A minibinder and its variants against a carboxymuconolactone decarboxylase-like protein

The target, a carboxymuconolactone decarboxylase-like domain-containing protein from Actinomycetes: MSRLTTPASEDITAEAESALGTVGRQFGFVPNMFAMLASNPAVLDVVMSLQGSLGRVLDAKTRHTIALAVSEANGCDYCLAVHSYVSAELGGMSSDDIDLARSGSSIDPKRAAVARFAQRVVETRGKVGDSDLAAVRGAGYADSQILAIVTVAVQTLLTNYINNVNQTVIDIPAAGTAA

The starting design, a 74-residue minibinder: NSGNFSRDFYRRMSIIIFLFFYFYGPPGVDKDEFDEQLRNFINLARRRFTDEEFDEFMRVLRELLAEHEAALAQ

Predicted starting complex, target first:
């Protein structure tokens, strides 16, 4: 059961409606995290804008891998549901690759290094060891890309923490299920 | 031949469209990646919806894509 207020659709401010975009305005149905965030339009805007800014910093499968790895490490069931669905249905990741990503690995060695590094960032609160940094560099990531990895990991933590505080009810279907 | 669509259909459609635009919409990914993901999204919808539901999904999606294109032109 969620612990933070979700406003009724008639109570959503014009500012929040604008942040949700046309899809949210037209149908009144948005995923539960976004419905809850609508009670604070500034926070909603931060979440929406951060996703928009980070969509091109790394390829999609790498971003999905980070999101799965961090969400597992931080124990966010809502975020695992979202990222598993999107990774499988939209991102073309196999169930095996998704399971590996959650465990800090991947079917791809370069993405495996990123998944592990992202979990190390979370576990150490950013105080990774020299060997952690060497591993991600050795996998071929430039320092500017390592900044992107850290930023995507923290983006994931933001929504992990919000959903864990709220105990957001999962409204996302399981990947690959028949309706 | 068109029937009214249920509230559950609009709820399911709205959630997946929201997630698509949240993760892949502007200014998120470059055009080639967006086009690829849009094809994947349309194929997903074709597999998940009846023919009539898919037609309504496409009507809604085209409207949202037109709005997306207008926003990029600013």
């Amino acid at each position: 059961m969620s612990r933070l207020t979700t406003p009724a659709s008639e109570d959503i401010t014009a500012e929040a409606e604008s942040a949700l975009g046309t899809v949210g305005r037209q149908f009144g149905f948005v995923p539960n995290m976004f419905a809850m965030l609508a009670s604070n339009p500034a926070v909603l805007d931060v979440v929406m804008s951060l996703q928009g800014s980070l969509g091109r910093v790394l390829d999609a499968k790498t971003r999905h891998t980070i999101a799965l790895a961090v969400s597992e490490a931080n124990g966010c069931d809502y975020c695992l549901a979202v990222h598993s669905y999107v990774s499988a249905e939209l991102g073309g990741m196999s169930s095996d690759d998704i399971d590996l990503a959650r465990s800090g690995s991947s079917i791809d060695p370069k993405r495996a290094a990123v998944a592990r590094f992202a979990q190390r960032v979370v576990e150490t609160r950013g105080k990774v060891g020299d060997s952690d940094l060497a591993a991600v560099r050795g996998a071929g990531y430039a320092d500017s890309q390592i900044l992107a990895i850290v930023t995507v990991a923290v983006q994931t933590l933001l929504t992990n923490y919000i959903n864990n505080v709220n105990q957001t009810v999962i409204d996302i279907p399981a990947a690959g299920t028949a309706a | 031949n068109s029937g009214n669509f249920s509230r559950d259909f609009y709820r399911r459609m709205s959630i997946i469209i929201f997630l698509f635009f949240y993760f892949y919409g502007p200014p998120g990914v470059d055009k080639d990646e967006f086009d690829e993901q849009l094809r994947n999204f349309i194929n997903l919808a074709r597999r998940r919806f009846t023919d009539e539901e898919f037609d309504e999904f496409m009507r809604v999606l085209r409207e949202l894509l037109a709005e997306h294109e207008a926003a990029l032109a600013q």

The site is largely hydrophobic. The binder's first helix lies along target Val23, Phe27, Phe29, Pro31, Phe34 and Met48, and also reaches target His64, Val82, His83, Val86 and Leu90. The loop after it passes target Gly55, the second helix meets target Arg63, Glu89 and Leu90, and the third rests near target Thr22 and Phe27. All structures and binding outcomes here are computed rather than measured. Each variant is built on and compared with the current lead, initially the starting design.

1. Variant D30E/R48Y is predicted to preserve affinity. In the binder's loop, Glu30 forms a salt bridge with target Arg56, which the shorter aspartate only grazes. In the second helix, Tyr48 gives up the arginine's salt bridge to target Glu89 and rests against target Ala178. The gain and loss may cancel, and the starting design remains the current lead.

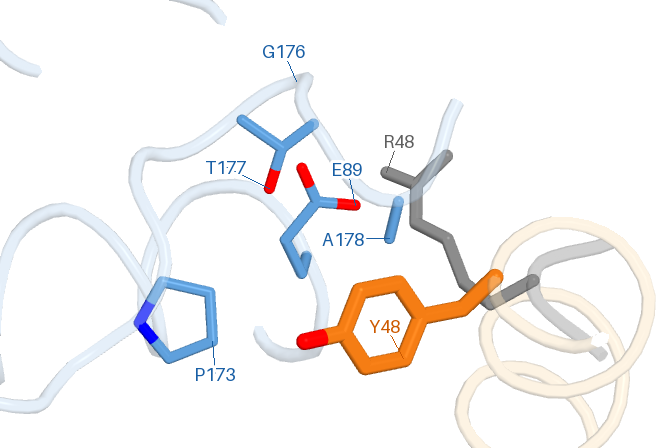
R48Y near target Glu89, Thr177 and Ala178, with the old side chain in gray, the new one in orange and target residues in blue. Here and below, any dashes link polar atoms that lie close in one sampled model; only those that persist from model to model count as bonds in the text.

2. The F18T/F23L/V29I/N40V variant is expected to associate with the target less readily than the current lead. In the first helix, binder Phe18 spans target Leu20, Val23, Val30, Pro31, Phe34 and Met48, whereas threonine reaches only target Phe29 and Pro31. Binder Leu23 gains a backbone hydrogen bond to target Gln51 but loses target Val82 and His83. Removing these rings probably costs more than binder Ile29 adds by reaching target Gly52.

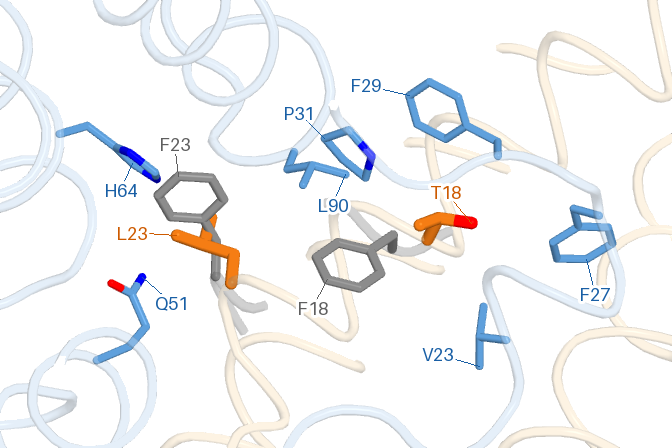
F18T and F23L among target Val23, Phe27, Phe29, Pro31 and Gln51.

3. For P27W/F41Q, the computed binding verdict is unfavorable. Binder loop position 27 only brushes target Arg56 with either residue, and position 41 in the second helix stays against target Leu90. The contacts do not explain the result, though polar glutamine may be a poor partner for leucine.

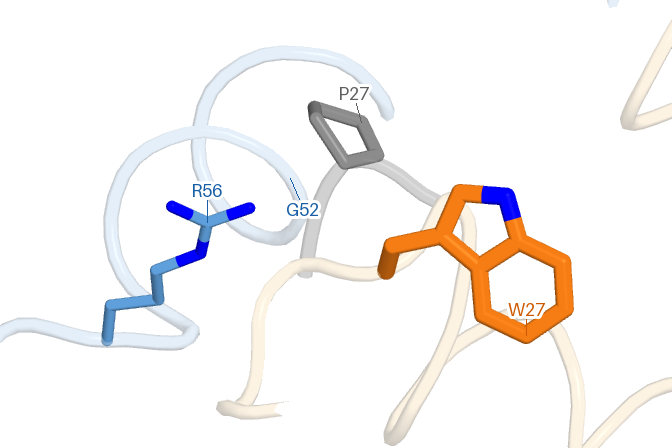
P27W beside target Gly52 and Arg56.

4. There is reason to expect that Y22F/F23I weakens binding. Binder Phe22 keeps the tyrosine's contacts with target Phe34, Met48 and Gln51 and adds Val47. Binder Ile23, like leucine earlier, makes a backbone hydrogen bond to target Gln51 but falls short of target Val82 and His83. That makes position 23 the likelier cause, although the mutations are not tested separately.

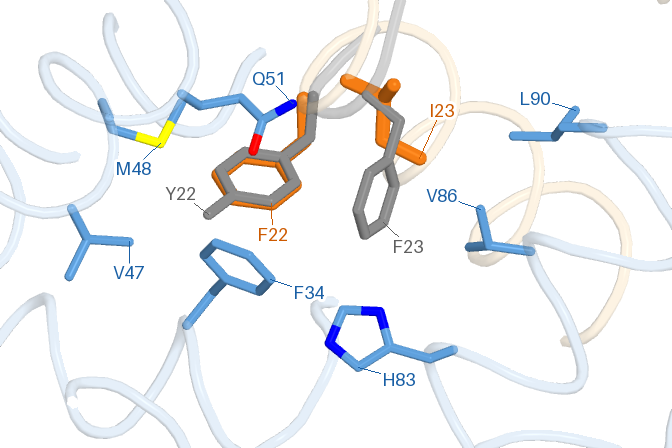
Y22F and F23I with target Phe34, Val47, Met48, Gln51, His83 and Val86.

5. Checked in silico, S14R/Y24F/V29D/R48N looks like a downgrade in predicted binding. Without a hydroxyl, Phe24 in the binder's first helix still touches target His64 but loses the hydrogen bond to it. Binder Arg14 loses target Phe29, binder Asp29 leaves target Gly55, and binder Asn48 exchanges the salt bridge to target Glu89 for a backbone hydrogen bond with target Ala179. Any of these could contribute.

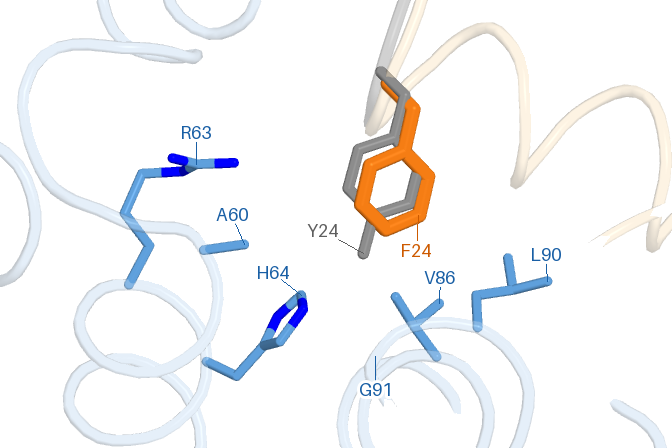
Y24F surrounded by target Ala60, His64, Val86 and Leu90.

6. With R48L/L64A, predicted binding gets better. Binder Leu48 drops the salt bridge to target Glu89 and settles against Ala178 and Ala179 at the target's tail, with a backbone hydrogen bond to the latter. In the third helix, binder Ala64 loses most of the leucine's contact with target Thr22 and Val23. The nonpolar packing at the tail plausibly outweighs that loss. This variant becomes the current lead.

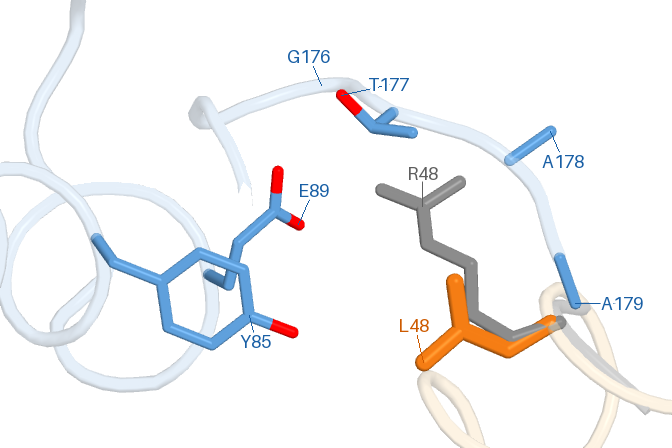
R48L near target Tyr85, Glu89, Ala178 and Ala179.

7. Variant R7K/F23M/F41W/L44M is predicted to lower affinity sharply. Binder Met23 keeps target Val86 but loses Val82 and His83, suggesting that a flexible chain cannot replace the ring. Lys7, early in the binder's first helix, only skims target Phe29, against which the arginine lies. Binder positions 41 and 44 retain their respective partners, target Leu90 and Glu89.

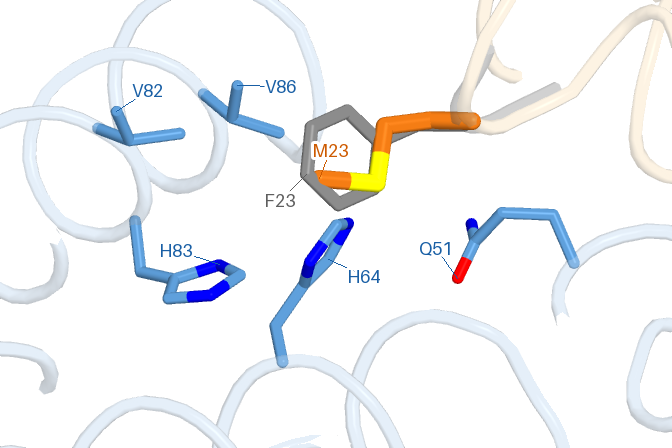
F23M facing target Val82, His83 and Val86.

8. The D30P/F41L/A45G/A64L variant is modelled as associating more readily than the current lead. Restoring binder Leu64 recovers packing against target Thr22 and Val23, while binder Leu41 holds target Leu90 with less bulk. Binder Pro30 lightly touches target Gly55 and Arg56 and may stiffen the loop; binder Gly45 has no lasting contact. No single mutation can take the credit, and all pass into the new current lead.

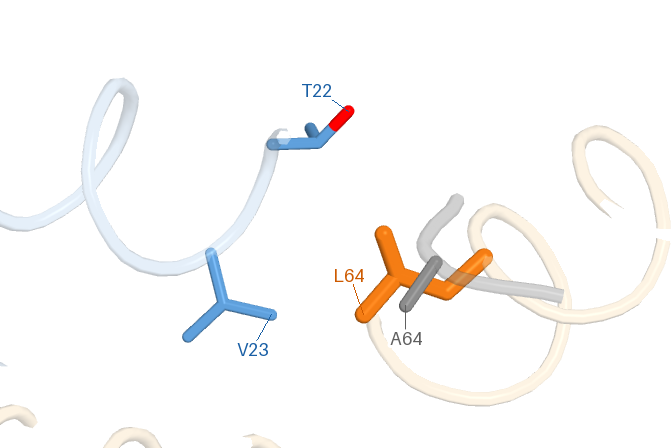
A64L beside target Thr22 and Val23.

9. Looking at I16M/I17K/Y24F/L44K, the predicted verdict on binding is strongly unfavorable. Binder Phe24 again lacks the hydrogen bond to target His64. In the first helix, Met16 loosens the contact with target Tyr85, and Lys17 puts a charge where isoleucine packs against target Val23. A new salt bridge from binder Lys44 to target Glu89 apparently cannot compensate.

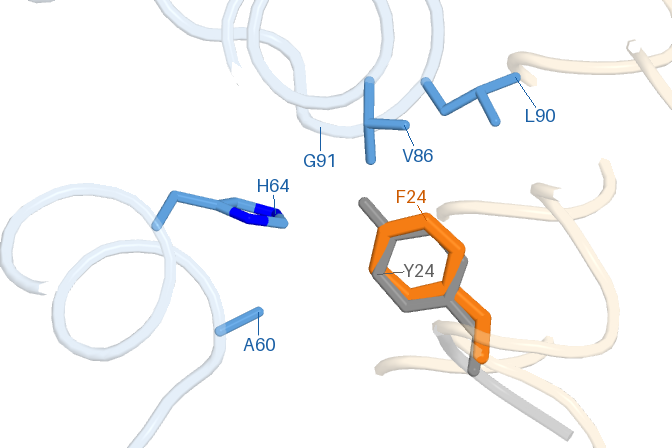
Y24F with target His64, Val86, Leu90 and Gly91.

10. There is reason to expect that Y22N/L41Y makes binding much weaker. The ring of binder Tyr22 lies against target Phe34, Val47, Met48 and Gln51, a mostly nonpolar patch that small, polar asparagine hardly reaches. Binder Tyr41 still meets target Leu90, so the vacated patch is the more likely explanation.

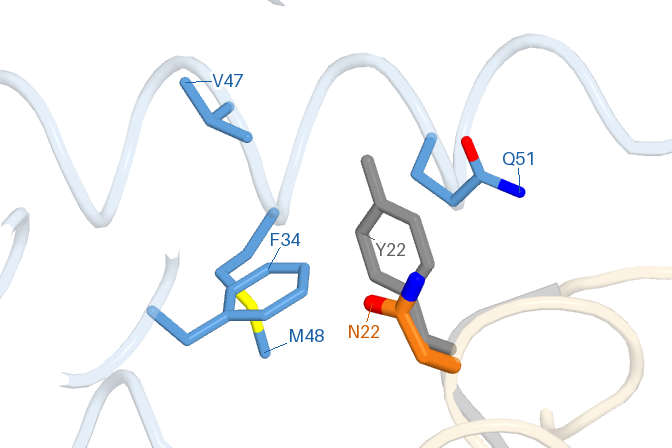
Y22N opposite target Phe34, Val47, Met48 and Gln51.

11. Checked computationally, Y24W/L48Y looks like a step down in predicted binding. Binder Trp24 keeps contact with target His64, Val86 and Leu90 but loses the hydrogen bond to the histidine, presumably because its donor sits differently from a tyrosine hydroxyl. Binder Tyr48 adds packing along the target's tail and a hydrogen bond to the backbone of target Thr177, seemingly too little to make up the difference.

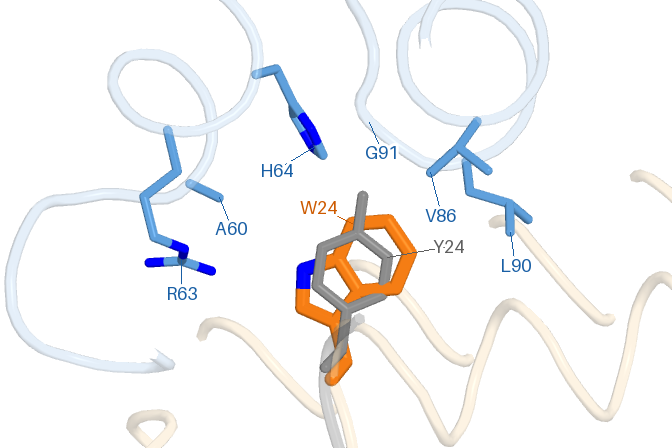
Y24W among target Arg63, His64, Val86 and Leu90.

12. When it comes to R7P/F18Y, predicted binding stays about where it is. Binder Tyr18 retains most of the phenylalanine's hydrophobic neighbors and hydrogen-bonds to the backbone of target Leu20, while binder Pro7 largely lets go of target Phe29. The pocket appears to accept either ring, though opposing effects could be hidden. Neither mutation is kept.

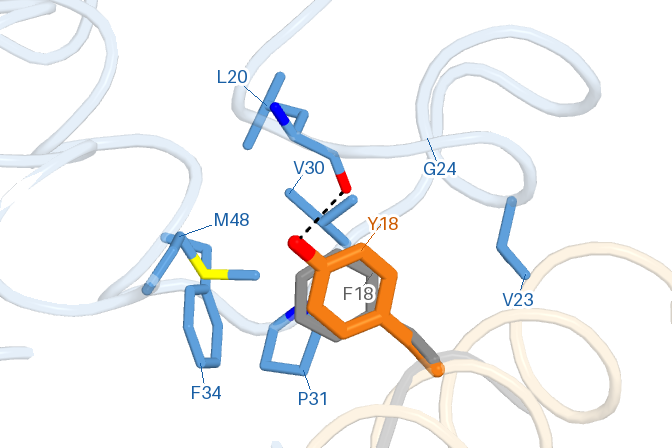
F18Y with target Leu20, Val23, Val30, Pro31 and Phe34.

13. Variant Y10F/F18I/F20I/Y24F is computed to be strongly affinity-lowering. Binder Ile18 no longer reaches target Leu20 or Met48, and binder Phe24 forfeits the hydrogen bond to target His64. These seem the likely causes, since elsewhere in the first helix Phe10 adds contact with target Phe29 and position 20 remains at the fringe of target Leu90.

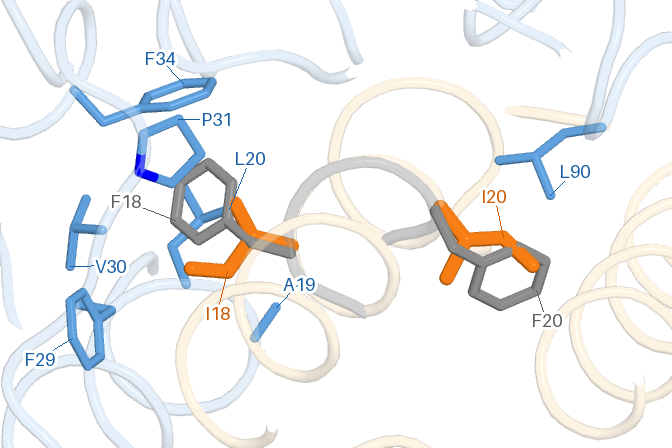
F18I and F20I near target Leu20, Val30, Pro31, Phe34 and Leu90.

14. The Y10I/S14W/F23V/E67G variant is predicted to associate far less readily than the current lead. It cannot be placed reliably on the target, so only the old contacts offer clues. Tryptophan may be too bulky where binder Ser14 meets target Phe29, and valine too short to cover target Val82 and His83 as binder Phe23 does. Glycine also removes the side chain of third-helix Glu67, a hydrogen-bond partner of target Thr22.

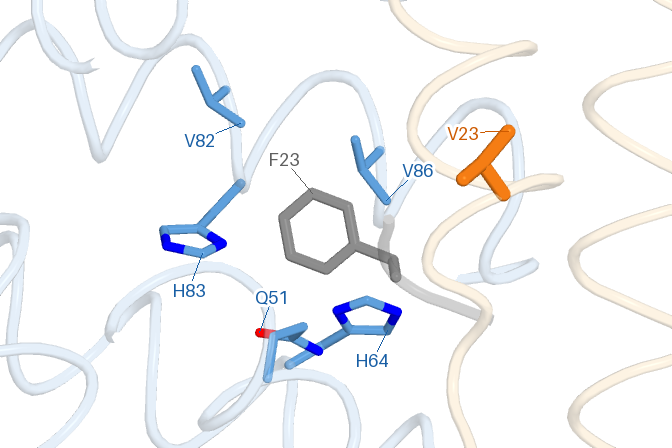
F23V laid onto the earlier design's pose, with target Gln51, Val82, His83 and Val86.

15. For I15M/Q37A, the modelled binding verdict is favorable. In the first helix, binder Ile15 only grazes target Pro31, Asp171 and Ile172, whereas the longer methionine packs against them. In the second helix, binder Ala37 sheds faint contacts with target Ala60 and Gly91. Better filling by methionine is a reasonable inference, though alanine may also help by favoring a helix. This variant becomes the current lead.

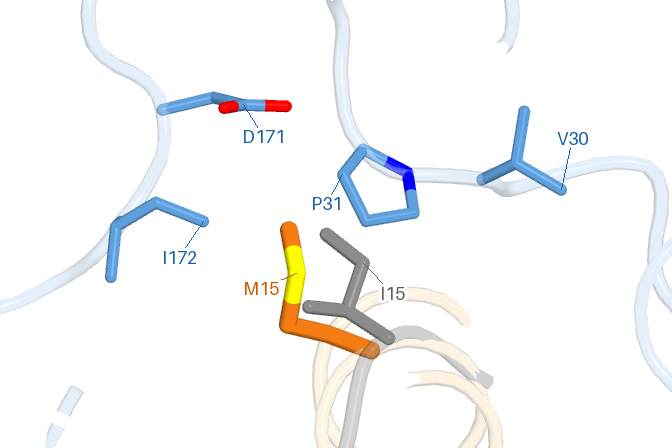
I15M beside target Val30, Pro31, Asp171 and Ile172.

16. D8L/Y10R is expected to make binding neither stronger nor weaker. In the binder's first helix, position 8 has no persistent target contact with either residue, and Arg10 loosens the tyrosine's contact with target Phe29. That contact may therefore matter little, and the current lead is unchanged.

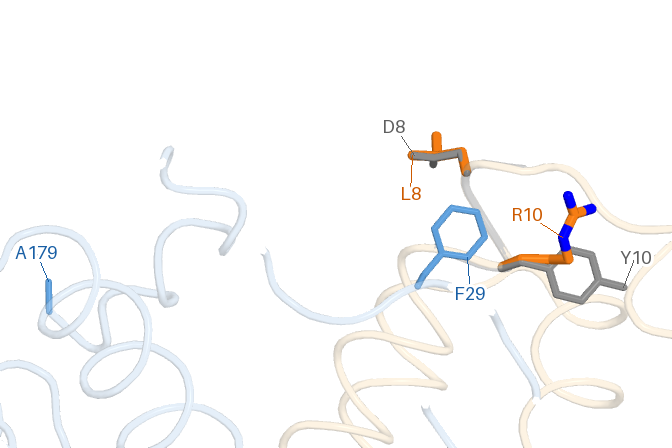
Y10R and D8L with target Phe29 and Ala179.

17. Checked in silico, M15L/P27A/V29I/L48T looks like a wash for predicted binding. Binder Leu15 keeps target Pro31 and trades target Asp171 and Ile172 for Pro173, perhaps an even exchange. The loop mutations alter little, with binder Ile29 still against target Gly55, while binder Thr48 eases away from target Ala178. None is carried forward.

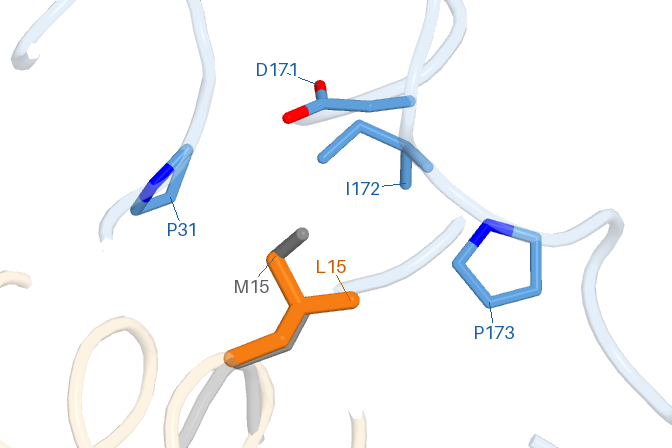
M15L among target Pro31, Asp171, Ile172 and Pro173.

The best design overall is variant 15, which carries I15M/D30P/Q37A/F41L/A45G/R48L relative to the start and is predicted to bind far better.

Its sequence: NSGNFSRDFYRRMSMIIFLFFYFYGPPGVPKDEFDEALRNLINLGRRLFTDEEFDEFMRVLRELLAEHEAALAQ

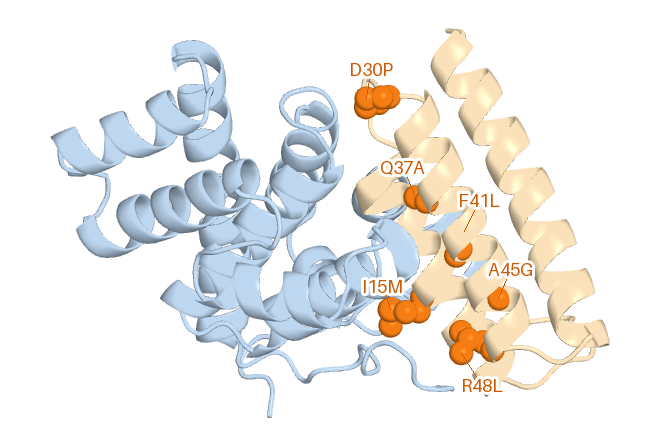
The whole final complex, with the target in pale blue, the binder in pale orange and side chains that differ from the start as orange spheres.

The predictions favor an interface carried by aromatic residues on the binder's first helix, although every variant combines mutations, so individual roles are inferred. Binder position 18 suits phenylalanine or tyrosine against target Val30, Pro31 and Phe34. Binder Tyr22 covers target Phe34, Met48 and Gln51, binder Phe23 reaches target Val82 and His83, and binder Tyr24 supplies the hydrogen bond to target His64.

Around that core, they favor nonpolar binder side chains: methionine or leucine at 15 beside target Pro31, isoleucine at 17 and leucine at 64 against target Val23, and leucine at 41 against target Leu90. Leucine at binder position 48 suits the target's tail, though threonine appears tolerated. The changes to avoid are replacing the rings at binder positions 18, 22 or 23 with smaller or aliphatic side chains, and giving up the hydroxyl of binder Tyr24. In these predictions, an extra salt bridge or hydrogen bond elsewhere does not rescue a variant with such a loss.